Client: The target is a shikimate kinase from an unclassified Devosia: MVYINCRRPWQSGETLVLLGPGGVGKSTLGCELSRQLGWVLIDLDELFCSVIGNIGEVIAQKGYDHYRAENLALGERCFADLKSPAIFVSSSGFLAAPPDSSDFTRAAALVQKGYGVTLLPSLDIDRATDIVVARQLMRGFGFIESTEERKFRQRFPIYQTIGDALVVSTADAPAIADALITTLAIT

The starting design is a 67-residue minibinder: SRVEELQVEILEYIQFMRDIAEDMKEVLQRGGQAALASPEFQRLARMHNRAVAETERAKALLAAEEQ

Where do they meet?

Consultant: The binder's first helix runs past target Thr28, Asp43, Asp45, Ser92 and Tyr64. Its third helix touches target Gly56, and both helices meet the target stretch from Arg139 to Ile144. Nothing here is measured: all structures and effects on binding are computed predictions.

Client: Does a candidate with Ile20→Trp and Ala21→Val bind less or more avidly than the start?

Consultant: Far less avidly, by prediction. Binder Ile20 rests on target Phe143, while Ala21 grazes target Ile55, Ile59 and Tyr64. The variant cannot be placed reliably. Crowding is plausible, but neither substitution can be singled out.

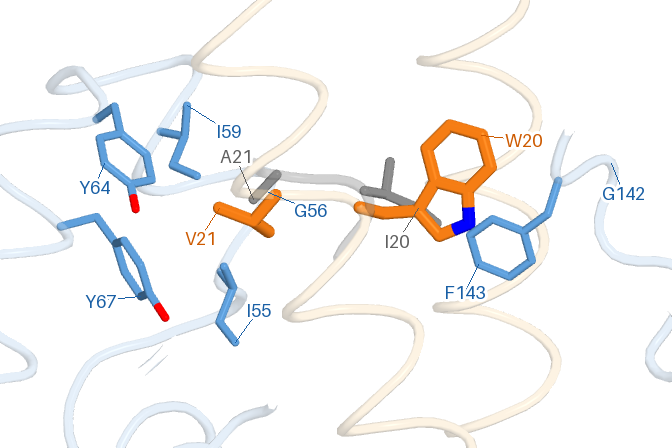
Ile20→Trp and Ala21→Val are overlaid on the earlier pose near target Ile55, Tyr64 and Phe143, with old side chains gray, new ones orange and target residues blue. Each close-up shows one of several predicted models, with close polar atoms joined by dashes; only those that persist from model to model count as bonds in the text.

Client: Do Ile14→Glu and Phe16→Leu weaken or strengthen the grip?

Consultant: They greatly weaken the predicted grip, leaving no dependable pose. Binder Ile14 lies against target Asp45 and Glu46, which might repel a glutamate. Phe16, against target Arg139, Phe141 and Phe143, changes too, so the cause is uncertain.

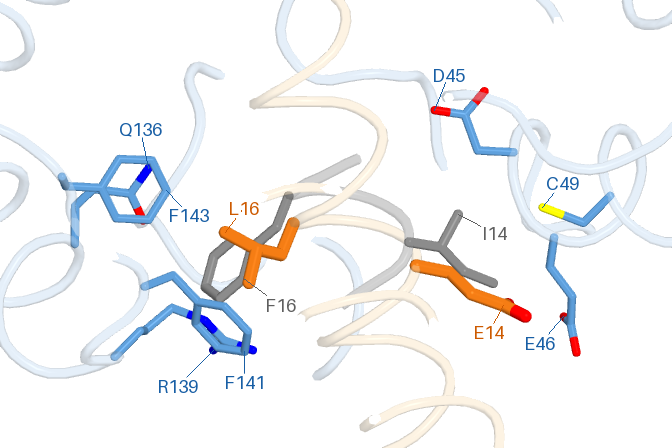
Ile14→Glu and Phe16→Leu appear with target Asp45, Glu46, Arg139 and Phe141.

Client: Should Gln15→His be avoided?

Consultant: No, it boosts predicted binding greatly. Binder Gln15 hydrogen-bonds to target Ser92; histidine instead bonds to target Asp43 and lies against Asp43 and Asp45. A ring that donates hydrogen bonds probably suits this acidic patch. Binder Met24, Phe41 and Val52 also gain contacts. This candidate becomes the incumbent, the best design so far and the base for further substitutions.

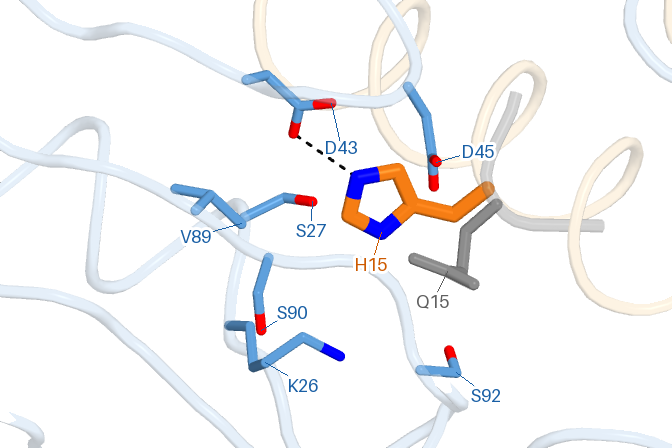
Gln15→His is shown among target Asp43, Asp45 and Ser92.

Client: Is Asp19→Gly worth pursuing?

Consultant: No, it is predicted to bind far worse than the incumbent. Binder Asp19 hydrogen-bonds to target Ser92 and Gln136 and touches Phe143. Glycine gives up all of that, merely brushing target Lys151, and may also loosen the helix.

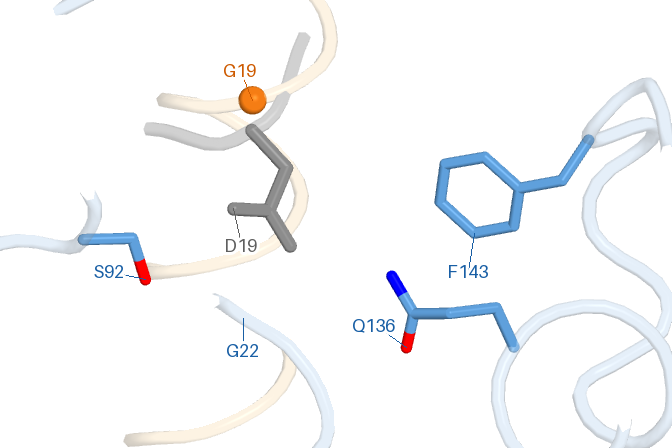
Asp19→Gly appears beside target Ser92, Gln136 and Phe143.

Client: Is the version with Met17→Leu and Ala51→Val a better binder than the incumbent?

Consultant: No, a much poorer one in the model. Binder Met17 touches target Asn54, whereas leucine finds no lasting partner. Position 51 meets target Phe141 with either side chain, though valine's branching is less suited to a helix. Either change could be responsible.

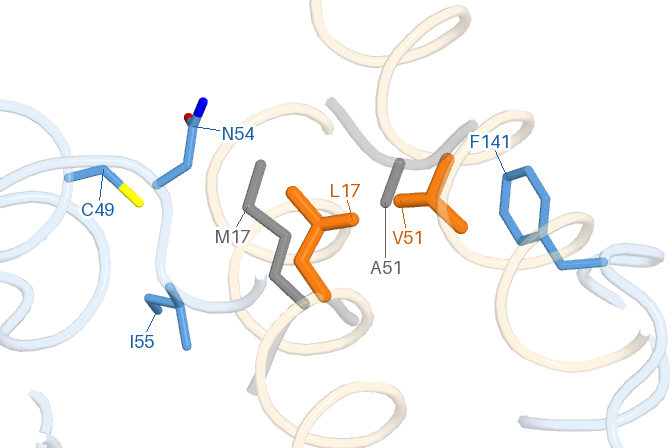
Met17→Leu and Ala51→Val are shown with target Asn54 and Phe141.

Client: With Arg18→Phe and Lys25→Gly, is binding less or more avid?

Consultant: About equally avid, as computed, so the incumbent stays. Phenylalanine loses arginine's hydrogen bond to target Tyr67 but adds packing against target Phe48 and Cys49. Glycine gives up most of lysine's contact with target Tyr64. A gain and a loss may be cancelling.

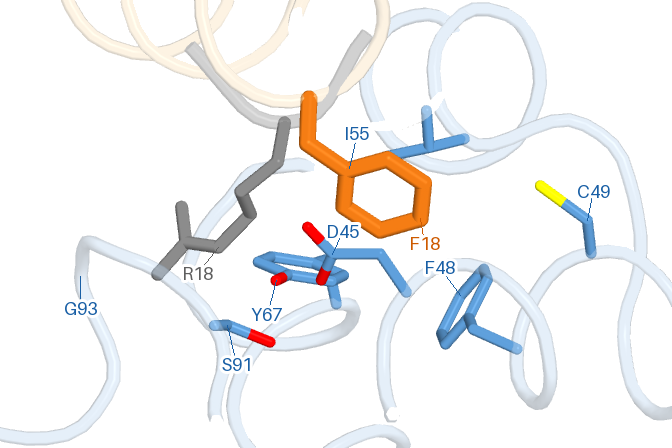
Arg18→Phe sits among target Asp45, Phe48, Cys49 and Tyr67.

Client: Do Asp23→Lys and Met47→Tyr loosen or tighten the hold?

Consultant: They loosen the predicted hold sharply, and no trustworthy pose emerges. Binder Asp23 forms a salt bridge with target Lys151, so reversing its charge may bring repulsion, despite target Glu148 nearby. Tyrosine may also fit poorly where Met47 nestles against the target loop from Phe141 to Phe143.

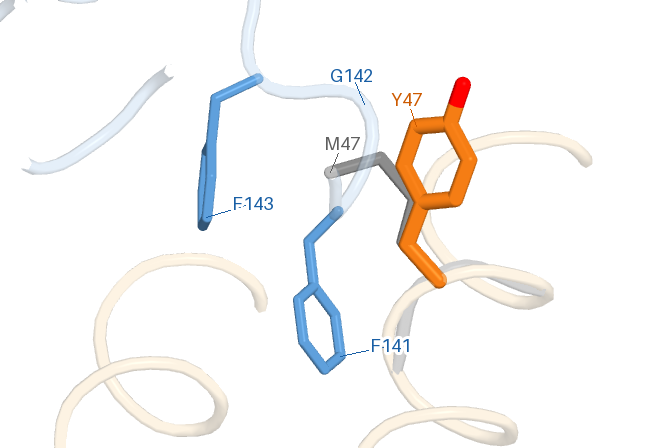
Met47→Tyr is overlaid on the earlier pose beside target Phe141, Gly142 and Phe143.

Client: Should Lys25→Gly on its own be avoided?

Consultant: Yes, predicted binding drops. Lysine's long side chain leans on target Tyr64, which glycine scarcely reaches. This suggests that Arg18→Phe compensates for the loss when the two are paired.

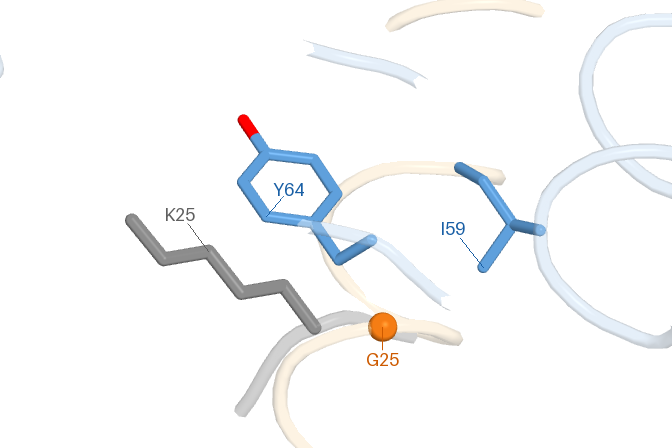
Lys25→Gly appears near target Ile59 and Tyr64.

Client: Is a candidate with Asp23→Glu and Glu54→Lys worth pursuing?

Consultant: No, modelled binding is far worse. In the incumbent, Asp23 pairs with target Lys151 and Glu54 rests on target Phe141. One substitution lengthens a side chain and the other reverses a charge, but without a reliable pose the contacts cannot say which matters.

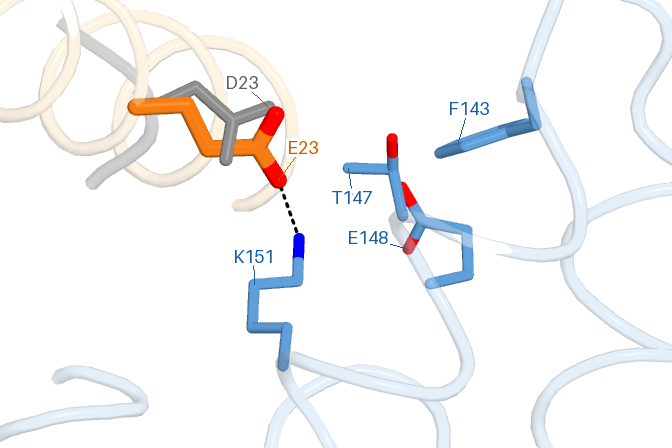
Asp23→Glu is shown with target Glu148 and Lys151.

Client: Does Arg50→Asn make a better binder?

Consultant: No, a far poorer one, by prediction. On the third helix, Arg50 hydrogen-bonds to the backbone of target Gly140 and lies along target Phe141. Asparagine only skims that ring and seems too short to reach the backbone.

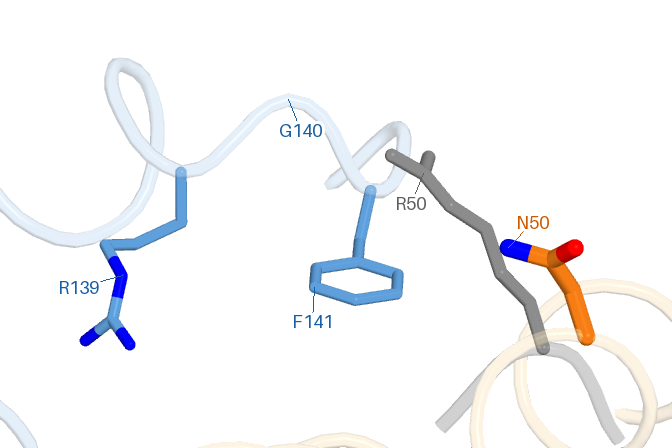
Arg50→Asn faces target Arg139, Gly140 and Phe141.

Client: Do Leu11→Gln and Glu22→Phe make binding less or more avid?

Consultant: Much less avid in the model. Binder Leu11 touches target Ser27, Asp43 and Glu46, of which glutamine keeps only Ser27. Phenylalanine forfeits Glu22's hydrogen bond to target Tyr64 and salt bridge with target Arg155. Both losses could contribute.

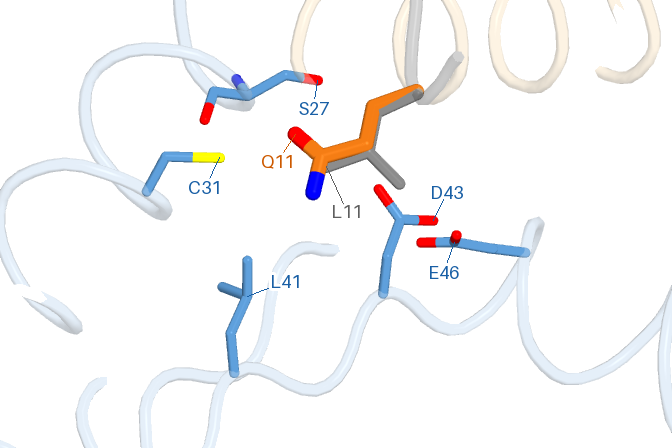
Leu11→Gln appears with target Ser27, Asp43 and Glu46.

Client: Is the grip weaker or stronger with Glu22→Asp and Phe41→Leu?

Consultant: The expected grip is far weaker. Aspartate keeps the salt bridge with target Arg155 and touches target Lys151, but loses the bond to target Tyr64. Leucine loses Phe41's contact with target Ala60. Shorter reach may be the trouble at either position.

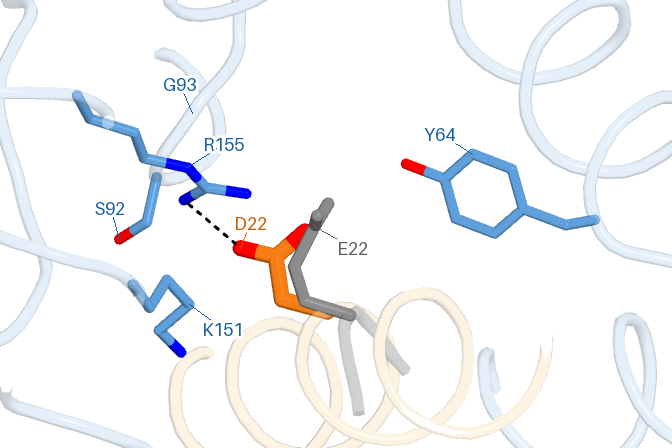
Glu22→Asp sits near target Tyr64, Lys151 and Arg155.

Client: Should Glu4→Phe with Phe16→Asp be avoided?

Consultant: No, the pair improves predicted binding, and both pass into the new incumbent. Binder Glu4 hardly reaches target Arg35, whereas phenylalanine settles against target Cys31, Glu32 and Arg35. Binder Asp16 gives up target Phe143 but stays against Arg139 and Phe141, adding a salt bridge to that arginine. The gain could come from packing, charge pairing or both.

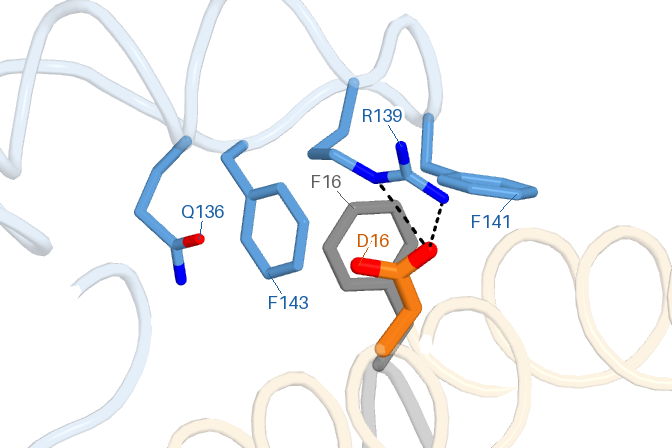
Phe16→Asp is shown beside target Arg139, Phe141 and Phe143.

Client: Are Leu36→Ile and Phe41→Met worth pursuing?

Consultant: No, computed binding is far worse. Binder Phe41 rests on target Ala60, and Leu36, on the second helix, grazes it. Neither replacement keeps steady contact. That seems little for so large a drop, so the binder's own packing may also suffer.

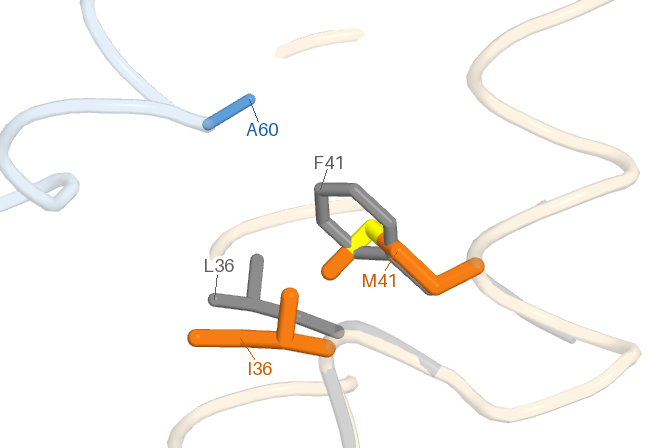
Leu36→Ile and Phe41→Met appear with target Ala60.

Client: Is the version with Phe4→Gln and Val52→Thr better than the incumbent?

Consultant: No, it is predicted to be a poorer binder. Glutamine loses the ring's packing and only brushes target Arg35. Threonine trades valine's packing against target Asn54 for a hydrogen bond. Their separate effects are unresolved.

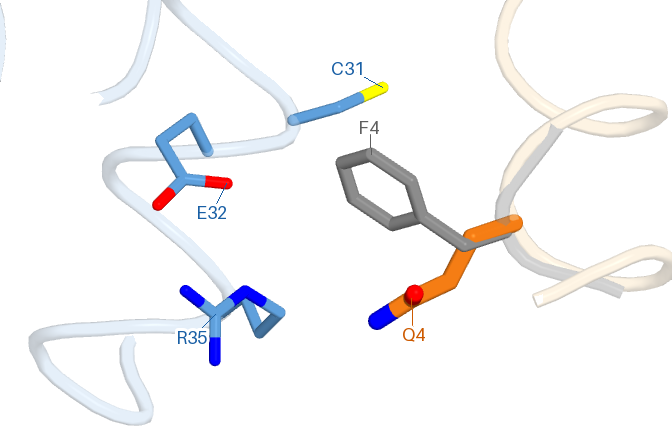
Phe4→Gln faces target Cys31, Glu32 and Arg35.

Client: Does a candidate with Arg18→Glu and Arg50→Lys bind less or more avidly?

Consultant: More avidly, by prediction, making it the incumbent. Binder Glu18 loses arginine's bond to target Tyr67, keeps one to the backbone of target Ser92, and adds bonds to that serine's side chain and the backbone of target Gly93. These may outweigh the like charge of target Asp45 nearby. Binder Lys50 still lies along target Phe141, with its backbone partner now target Gly140 instead of Phe141. Neither substitution can take sole credit.

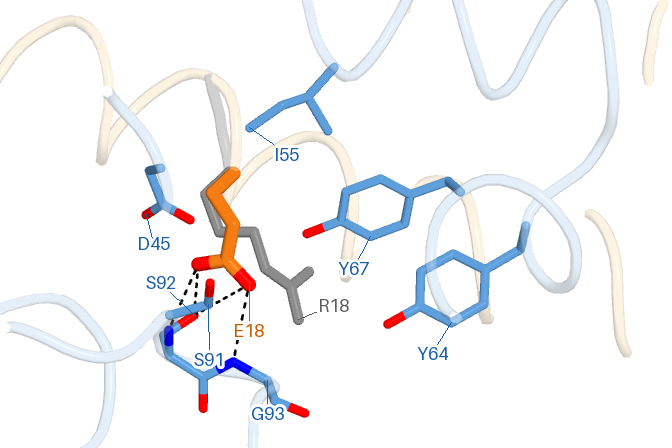
Arg18→Glu sits among target Asp45, Tyr67, Ser92 and Gly93.

Client: Do Phe4→Asn and Arg30→Glu weaken or strengthen the grip?

Consultant: Neither; the predicted grip is essentially unchanged, and the incumbent stays. Asparagine loses the packing against target Cys31 and Arg35. Glutamate makes no lasting contact but removes a positive charge near target Arg150. That relief may offset the loss, or the ring may matter little here.

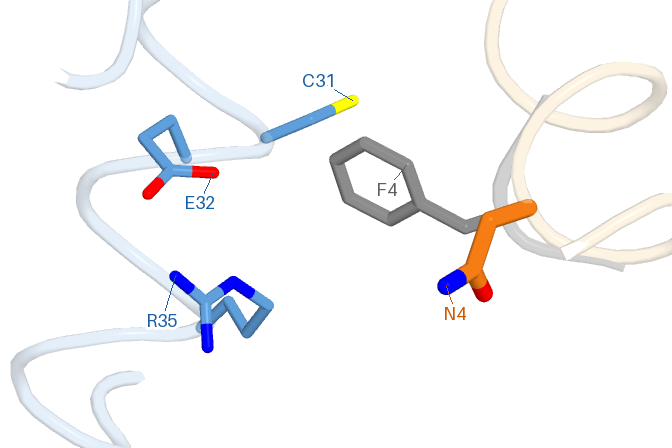
Phe4→Asn is shown with target Cys31, Glu32 and Arg35.

Client: Should Ala21→Phe with Lys50→Phe be avoided?

Consultant: Yes, predicted binding falls steeply. Binder Phe21 gains packing against target Gly56 and Ile59, while Phe50 still touches target Phe141 but cannot bond to the loop's backbone. Binder Glu12 also loses its salt bridge with target Arg139, and binder His15 its bond to target Asp45. The added bulk may shift the binder off these polar contacts.

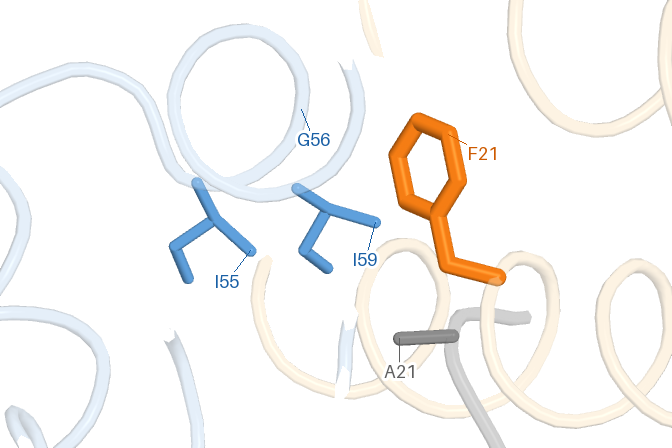
Ala21→Phe appears beside target Ile55, Gly56 and Ile59.

Client: Which design is best overall?

Consultant: The one carrying Glu4→Phe, Gln15→His, Phe16→Asp, Arg18→Glu and Arg50→Lys, predicted to bind far better than the start: SRVFELQVEILEYIHDMEDIAEDMKEVLQRGGQAALASPEFQRLARMHNKAVAETERAKALLAAEEQ

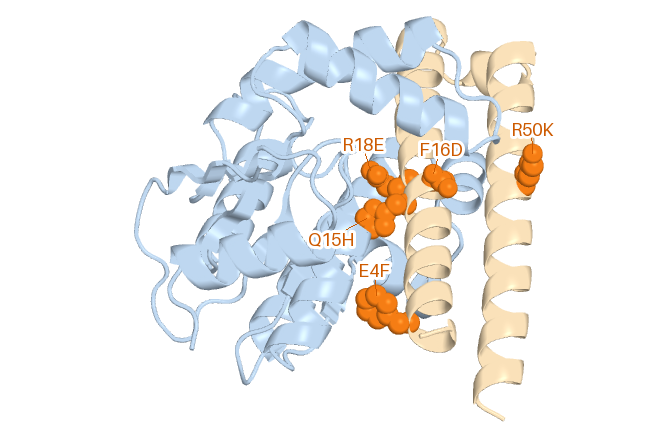
The whole final complex shows the target in pale blue and the binder in pale orange, with side chains that differ from the start as orange spheres.

Client: What does this target want from a binder?

Consultant: The clearest lessons come from single substitutions. The predictions favor histidine at binder position 15, against target Asp43 and Asp45, and aspartate at 19, bonding to target Ser92 and Gln136. They favor a long hydrogen-bond donor at 50, arginine or lysine, that reaches the backbone around target Gly140, and a side chain at 25 that can lean on target Tyr64.

Paired substitutions give less certain support to binder Asp16 beside target Arg139, binder Glu18 beside target Ser92 and Gly93, and binder Glu22 spanning target Tyr64 and Arg155. Position 18 also seems to accept an aromatic ring, and the value of one at position 4 is unsettled. Around these, the predictions favor keeping the binder's Asp23 and its nonpolar contacts through Leu11, Ile14, Ile20, Phe41 and Met47.

They disfavor glycine at 19 or 25 and a short side chain at 50. Extra bulk at 20 or 21 also deserves caution, although it appears only in paired substitutions.